# A nanobody against a saccharopine dehydrogenase NADP-binding domain

The surface covered by the nanobody combined an extended strand, neighboring loops and lysine-bearing helices. It belonged to a saccharopine dehydrogenase NADP-binding domain-containing protein from Vagococcus fluvialis. Every structure and binding outcome described here came from computation, not experiment.

Target: MKNKLLIIGGHGAVGSIILKDLIRKGIPESKIVIAGRNKEKMAAFIKKEKLAIDYLTLDIHQPVDKEVLKDIRMILMCIDQVGTEFVSELINLKIDYVDIYS

Starting nanobody: QVQLVESGGGLVQAGGSLRLSCAASGFTFSDGLMRWYRQAPGKEREWVAAIYLDDGLSYYADSVKGRFTISRDNAKNTVYLQMNSLKPEDTAVYYCNVVLDSDGYRSQNYWGQGTQVTVSA

The two are predicted to dock like this:
Amino acid sequence: MKNKLLIIGGHGAVGSIILKDLIRKGIPESKIVIAGRNKEKMAAFIKKEKLAIDYLTLDIHQPVDKEVLKDIRMILMCIDQVGTEFVSELINLKIDYVDIYS
Amino acid sequence: QVQLVESGGGLVQAGGSLRLSCAASGFTFSDGLMRWYRQAPGKEREWVAAIYLDDGLSYYADSVKGRFTISRDNAKNTVYLQMNSLKPEDTAVYYCNVVLDSDGYRSQNYWGQGTQVTVSA
Repeated sequence: MKNKLLIIGGHGAVGSIILKDLIRKGIPESKIVIAGRNKEKMAAFIKKEKLAIDYLTLDIHQPVDKEVLKDIRMILMCIDQVGTEFVSELINLKIDYVDIYS
Repeated sequence: QVQLVESGGGLVQAGGSLRLSCAASGFTFSDGLMRWYRQAPGKEREWVAAIYLDDGLSYYADSVKGRFTISRDNAKNTVYLQMNSLKPEDTAVYYCNVVLDSDGYRSQNYWGQGTQVTVSA
């Protein structure tokens, strides 16, 4: 079932502020996943912040594995991206997409 | 194969205490992040507590802080949830969870079958 929010760059400077605000406003941590290229940094962030969220490793410059995104309803882009192929793949997967840099 | 088996649930009066156990197997215990969740009838499953098995760092949902304590016994591959000052709103099926990084791409969640806790007024 698609019921999770994916925050790309959720452990970064901008993404972590948005993540914490969403939690404060009542979004259950069990519905939040953060994504980035470095799993060790994401795991360390989750531990440091004492969060009950999940992570996934994602490189937006590589083809999207739809199984990795199968439970994702919405993506928040919190990194400054270079290119549009990732967004085109999300349209085909019917995943809602919000880019805070646009 | 990862297995998690919860026990220790039961019926208790408000203000009482219970200790839940989660026996774990099928993974390197000391590397896990283990959690307790609960699900009341008609509600979504909610997170309760977490513990890192390497250093014992633990933390809690606000609704249980000061009443519940998560702990571990690495020699027995077991995690506990000590529940004190129980309230009727704590009534739920309690699930043990472990988070492992088994394939390098996404955190993998494994779940037990749950143990019922019922708190009567």

Numbering runs sequentially along each chain, without an antibody scheme. At the outset, the binder's CDR3 loop followed the target strand from Asp54 to Thr57, CDR2 surrounded target Lys47, and framework Glu44 paired with target Lys31. Each mutant was compared with the template, the best design up to that point.

## Methionine 34 to valine, valine 99 to arginine

By the model's reckoning, the Val34/Arg99 mutant was a stronger binder than the template. Position 34 in CDR1 made no lasting target contact in either form. In CDR3, the longer arginine brushed target Ala43, Ile46 and Ile53 through Tyr55, where valine had held nothing.

Binder Ser102 gained a backbone hydrogen bond to target Lys39, and Tyr105 met target Val68. Asp101, however, lost its hold on that lysine, and Tyr105 gave up a hydrogen bond to target Thr57. Arginine's reach may have helped, but neither edit was tested alone. Both were carried forward.

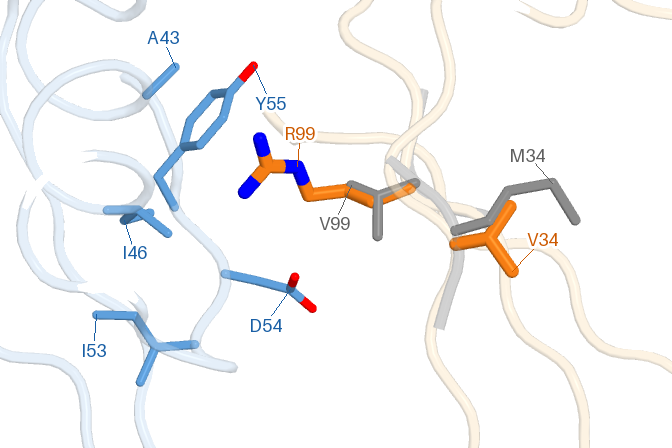
Valine 99 to arginine and methionine 34 to valine, with target Ala43, Ile46 and Ile53 to Tyr55; old side chains are gray, new ones orange and target residues blue. These views use one predicted model apiece and draw its polar contacts as dashes; the description keeps to bonds found in a majority of the models.

## Leucine 57 to isoleucine, tyrosine 105 to aspartate

With Ile57 and Asp105 in place, predicted binding fell. In CDR2, leucine had rested against target Lys47, whereas isoleucine, branched nearer its backbone, only grazed Lys47 and Lys50. Asp105 kept the backbone bond to target Thr57 and contact with Val68, but brought negative charge close to Asp65. Looser packing or repulsion could have been responsible, and the template stayed.

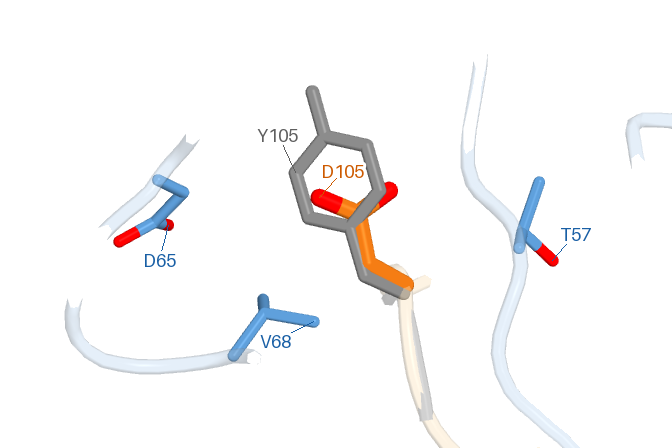
Tyrosine 105 to aspartate, with target Thr57, Asp65 and Val68.

## Arginine 35 to tyrosine, arginine 106 to tyrosine

Introduced into the template, the two tyrosines produced a predicted gain in binding. In CDR1, Tyr35 traded a salt bridge with target Asp54 for packing against Ala52 and a hydrogen bond to the Leu51 backbone. In CDR3, Tyr106 retained contact with target Leu56 and a hydrogen bond to the Val68 backbone, and added packing against Val68. The old arginine's salt bridge to target Asp71 disappeared, as did its like-charge approach to Lys4.

Binder Trp47 also gained a hydrogen bond to target Glu29, while Arg99 settled against target Asp54 and bonded to the Ile53 backbone. Tyrosine, with a nonpolar ring and polar tip, plausibly suited these patches of aliphatic side chains and exposed backbone. The pair shared the credit, and this mutant became the template.

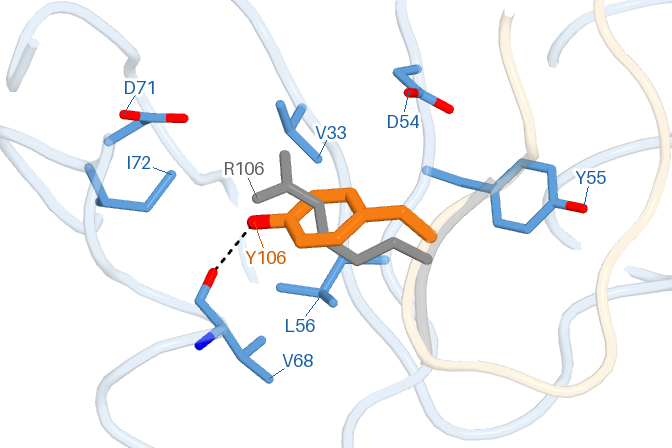
Arginine 106 to tyrosine, with target Leu56, Val68 and Asp71.

## Leucine 57 to isoleucine, tyrosine 105 to aspartate, on the new template

Modelled affinity worsened sharply when Ile57 and Asp105 entered this background. The nanobody adopted another pose. Ile57 left target Lys47 and skimmed Arg37, while Asp105 abandoned Leu56, Thr57 and Val68 to lie against Gly12 and bond to the Ala13 and Val14 backbone. These new contacts apparently could not replace the old ones.

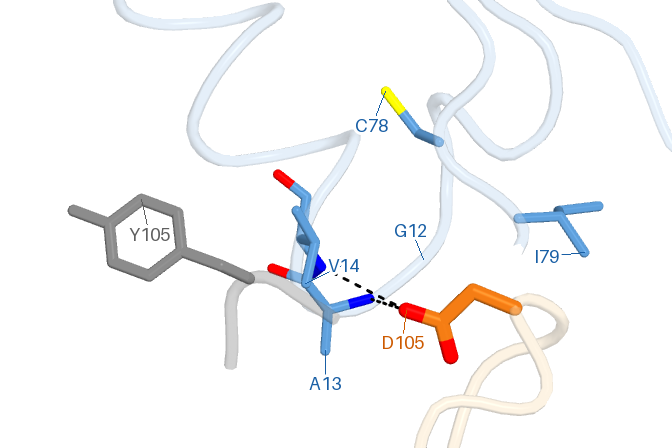
Tyrosine 105 to aspartate near target Gly12, Ala13 and Val14, with the old binder laid onto the new pose.

## Tyrosine 105 to aspartate, glutamine 108 to lysine

For the binder carrying Asp105 and Lys108, predicted association was strongly disfavored relative to the template. No reliable pose emerged, so only the former contacts offered clues. Gln108 in CDR3 had made no steady contact, but Tyr105 had covered target Leu56 and Val68, a greasy patch probably ill suited to a carboxylate.

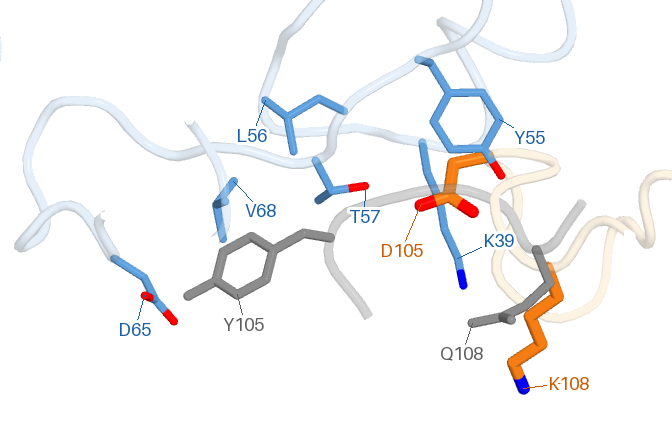
Tyrosine 105 to aspartate and glutamine 108 to lysine, laid onto the earlier pose near target Leu56, Asp65 and Val68.

## Leucine 57 to isoleucine, leucine 100 to arginine

The model rated the Ile57/Arg100 mutant a far weaker binder than the template and could not place it with confidence. Leu57 had leaned on target Lys47. Leu100 in CDR3 had no lasting target contact, so the interface did not explain any part arginine played.

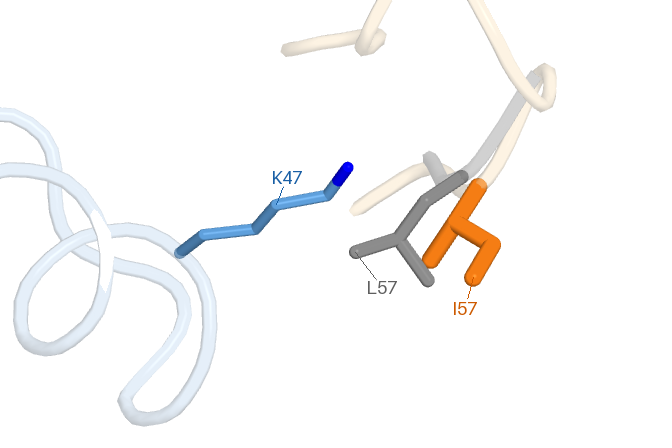
Leucine 57 to isoleucine, laid onto the earlier pose beside target Lys47.

## Arginine 99 to phenylalanine, tyrosine 106 to alanine

With Phe99 and Ala106 in place, predicted binding fell steeply, and the pose became uncertain. Phenylalanine could not supply arginine's hydrogen bond to the target's Ile53 backbone, and alanine lacked the ring that had covered Leu56 and Val68. Either loss might have unsettled CDR3.

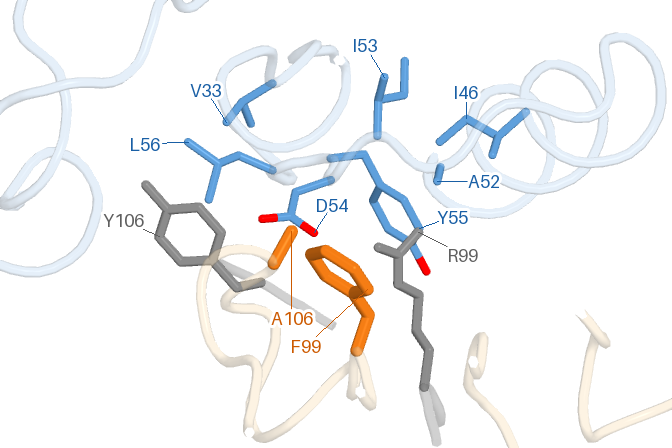
Tyrosine 106 to alanine and arginine 99 to phenylalanine, with target Ile53, Asp54 and Leu56.

## Aspartate 54 to glutamate, aspartate 101 to proline

Glu54 and Pro101 produced a large computed loss in binding, with no dependable pose. Binder Asp54 in CDR2 had paired with target Lys47. In this template, Asp101 in CDR3 again formed a salt bridge with target Lys39, besides hydrogen bonding to Tyr55. Glutamate lengthened one acid, while proline removed the other and constrained the backbone.

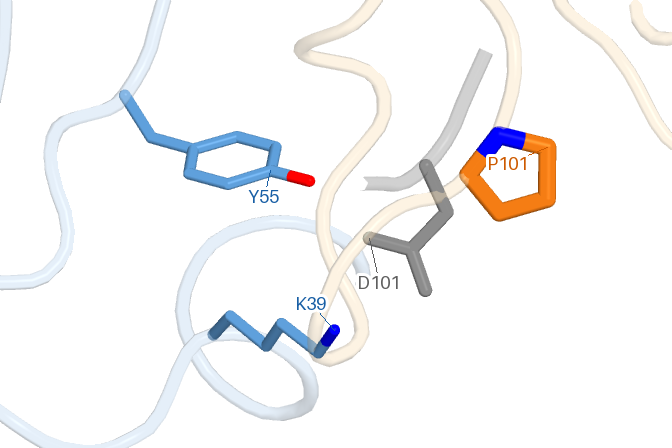
Aspartate 101 to proline, laid onto the earlier pose near target Lys39 and Tyr55.

## Tyrosine 52 to phenylalanine, aspartate 101 to glutamate

Predicted affinity worsened greatly with Phe52 and Glu101, and the placement was unresolved. Phenylalanine preserved the CDR2 ring that had met target Lys47, and glutamate preserved the charge that had met Lys39. The contacts did not explain so large a loss, though the missing hydroxyl or longer acid may have mattered.

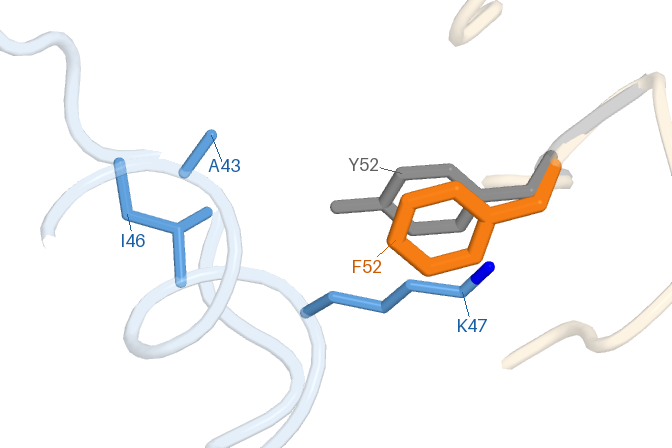
Tyrosine 52 to phenylalanine, laid onto the earlier pose near target Ala43, Ile46 and Lys47.

## Aspartate 55 to phenylalanine, aspartate 101 to glycine

For the binder carrying Phe55 and Gly101, modelled association was heavily disfavored, without a credible pose. The edits removed acidic partners of target Lys47 and Lys39, in CDR2 and CDR3 respectively, probably weakening the charge match to that helix.

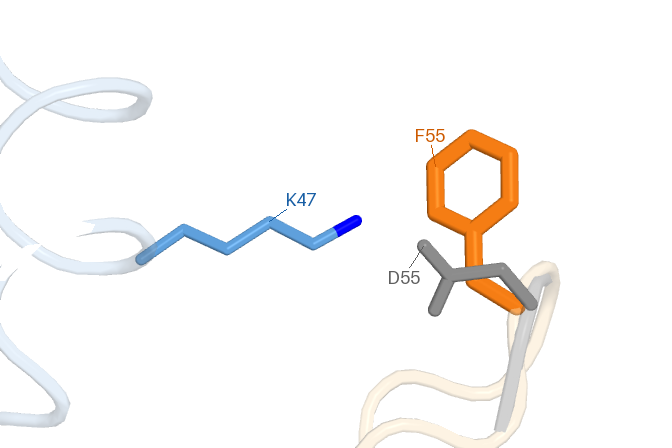
Aspartate 55 to phenylalanine, laid onto the earlier pose beside target Lys47.

## Tyrosine 35 to isoleucine, aspartate 55 to glutamate

By the model's reckoning, the Ile35/Glu55 mutant bound much more weakly than the template, and its position was unclear. Isoleucine had no hydroxyl to offer the target's Leu51 backbone. Glutamate kept the charge facing target Lys47, but perhaps at an awkward distance.

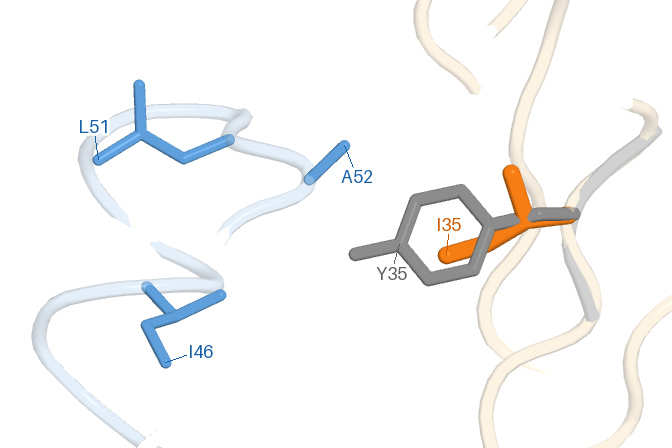
Tyrosine 35 to isoleucine, laid onto the earlier pose near target Leu51 and Ala52.

## Leucine 57 to isoleucine, serine 107 to phenylalanine

With Ile57 and Phe107 in place, expected binding dropped sharply, and no trustworthy pose was found. Ser107 in CDR3 had hydrogen bonded to target Asp54 and nestled against Tyr55. Phenylalanine could not make that side-chain bond, but the simultaneous edit beside target Lys47 left the cause open.

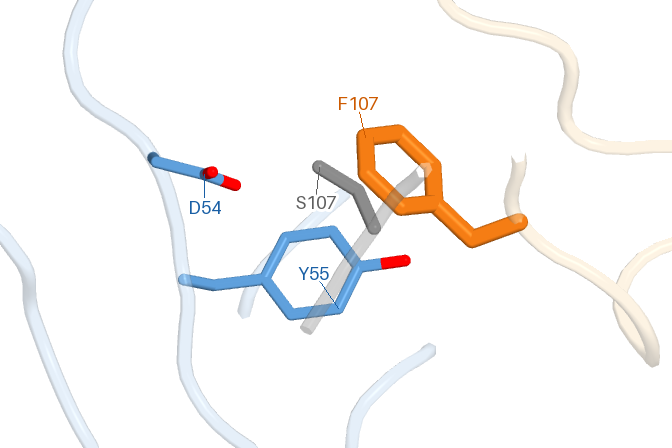
Serine 107 to phenylalanine, laid onto the earlier pose near target Asp54 and Tyr55.

## Tyrosine 52 to histidine, tyrosine 105 to arginine

Introducing His52 and Arg105 produced a severe predicted loss in binding and left the pose in doubt. The tyrosines had lain against target Lys47 and the Leu56/Val68 patch, respectively. Their more polar replacements may have fitted those surfaces poorly.

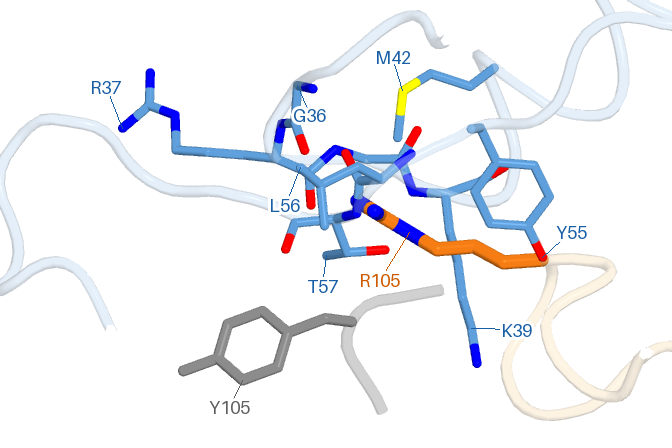
Tyrosine 105 to arginine, laid onto the earlier pose near target Lys39, Leu56 and Thr57.

## Tyrosine 105 to alanine, serine 107 to tryptophan

Computed affinity worsened with Ala105 and Trp107. Alanine kept backbone bonding to target Thr57 and contact with Val68, but lost Leu56. Tryptophan spread over target Ile46, Asp54 and Tyr55 without serine's hydrogen bond, and binder Arg99 lost its packing against Asp54. A bulky ring could therefore fit at 107, although its added contacts apparently did not offset the losses.

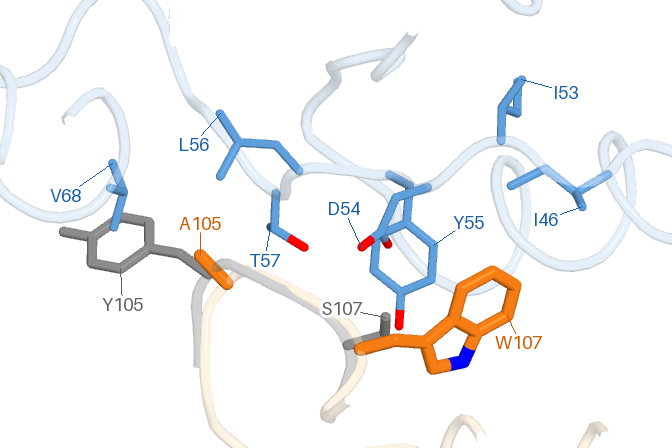
Tyrosine 105 to alanine and serine 107 to tryptophan, with target Ile46, Asp54, Tyr55, Thr57 and Val68.

## Tyrosine 35 to phenylalanine, tyrosine 52 to alanine

For the binder carrying Phe35 and Ala52, predicted association was strongly disfavored. The pose changed, with Phe35 against target Val14, Ile17 and Ile18, and binder Ala52 just reaching target Arg24. Losing the hydroxyl bonded to target Leu51, the ring beside Lys47, or both may have released the original site.

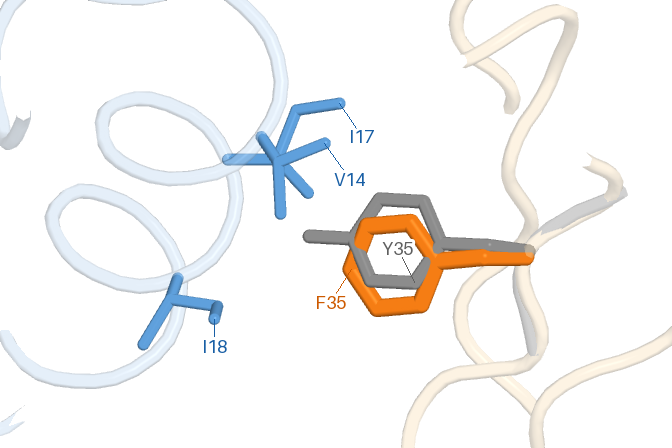
Tyrosine 35 to phenylalanine near target Val14, Ile17 and Ile18, with the old binder laid onto the new pose.

## Aspartate 101 to glycine, tyrosine 106 to phenylalanine

The model judged the Gly101/Phe106 mutant a much weaker binder and gave it no firm placement. Glycine removed the carboxylate serving target Lys39 and Tyr55. Phenylalanine retained a ring but lacked the hydroxyl that had presumably bonded to the target's Val68 backbone.

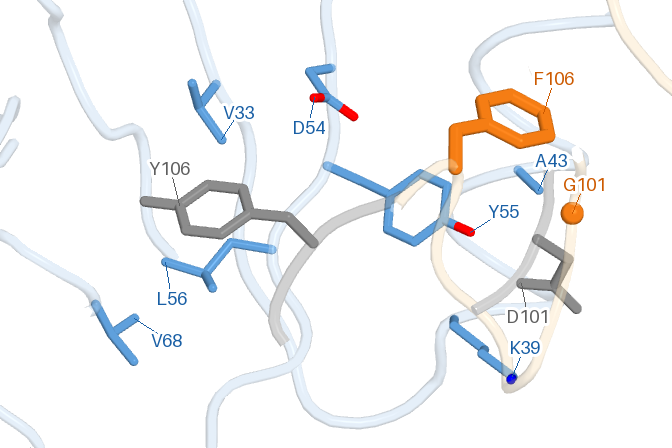
Tyrosine 106 to phenylalanine and aspartate 101 to glycine, laid onto the earlier pose near target Lys39, Tyr55 and Val68.

## Arginine 99 to histidine, tyrosine 105 to methionine

With His99 and Met105 in place, modelled binding fell a long way, and the pose was unreliable. Histidine was possibly too short to reach the target's Ile53 backbone. Methionine remained hydrophobic but may not have matched tyrosine's flat fit over target Leu56 and Val68.

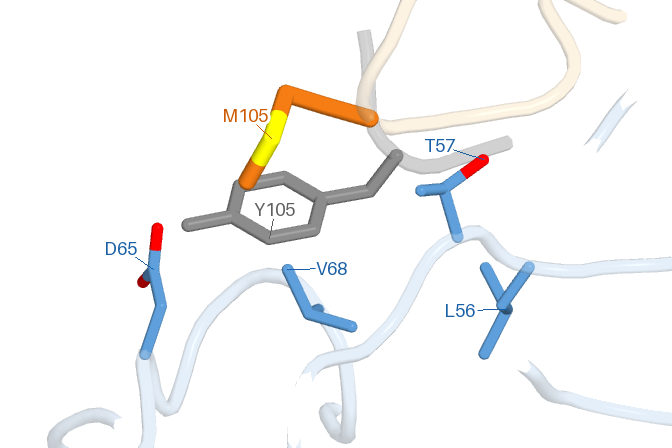
Tyrosine 105 to methionine, with target Leu56, Thr57, Asp65 and Val68.

## Tyrosine 52 to tryptophan, glycine 104 to valine

Trp52 and Val104 produced a large predicted loss in binding, with no convincing pose. Tryptophan enlarged the ring beside target Lys47, while valine replaced a flexible CDR3 glycine that had lightly touched target Thr57. Crowding or loop strain was plausible, but unconfirmed.

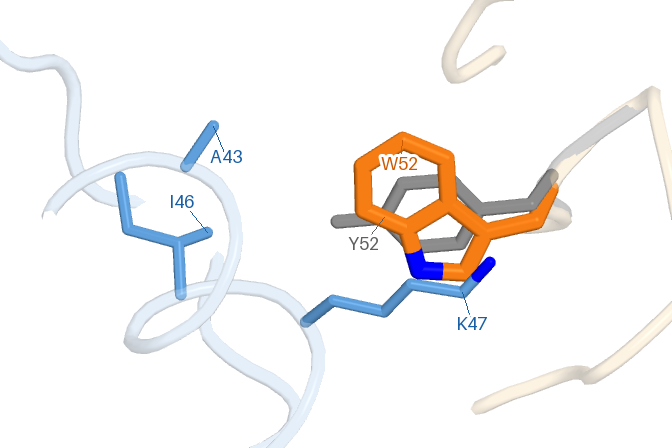
Tyrosine 52 to tryptophan, laid onto the earlier pose near target Ala43, Ile46 and Lys47.

## The resulting design

The best design carried methionine 34 to valine, arginine 35 to tyrosine, valine 99 to arginine and arginine 106 to tyrosine. It was predicted to bind far better than the starting nanobody, with moderate confidence in its interface.

Final nanobody: QVQLVESGGGLVQAGGSLRLSCAASGFTFSDGLVYWYRQAPGKEREWVAAIYLDDGLSYYADSVKGRFTISRDNAKNTVYLQMNSLKPEDTAVYYCNVRLDSDGYYSQNYWGQGTQVTVSA

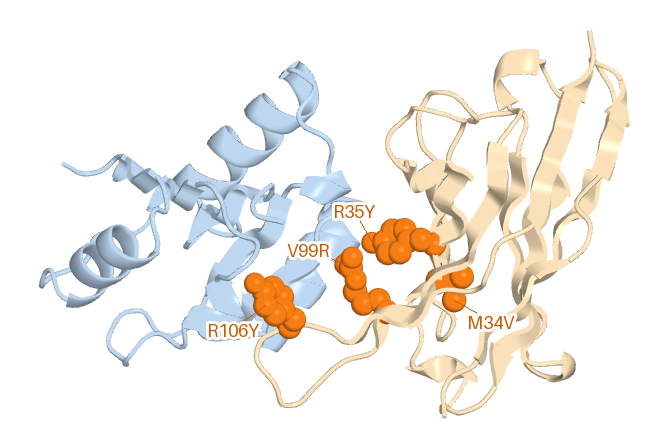
The final complex, with the target pale blue, the binder pale orange and side chains differing from the start as orange spheres.

## What the target wanted

The predictions favored short acids facing the target's lysines: binder Asp54 and Asp55 at Lys47, flanked by Tyr52 and Leu57, and Asp101 at Lys39. They favored tyrosines at binder positions 35 and 59 for packing and backbone hydrogen bonds around target Leu51, and at 105 and 106 over target Leu56 and Val68. Along the target strand, the preferred design offered a long donor at Arg99, small polar groups at Ser107 and Asn109, and backbone pairing with target Thr57. Framework Glu44 and Trp47 engaged target Lys31 and Glu29.

The changes to avoid were charge at 105, isoleucine at 57, replacing the interface tyrosines tested, and lengthening or removing the aspartates. Because edits always came in pairs, these remained inferred preferences for individual positions.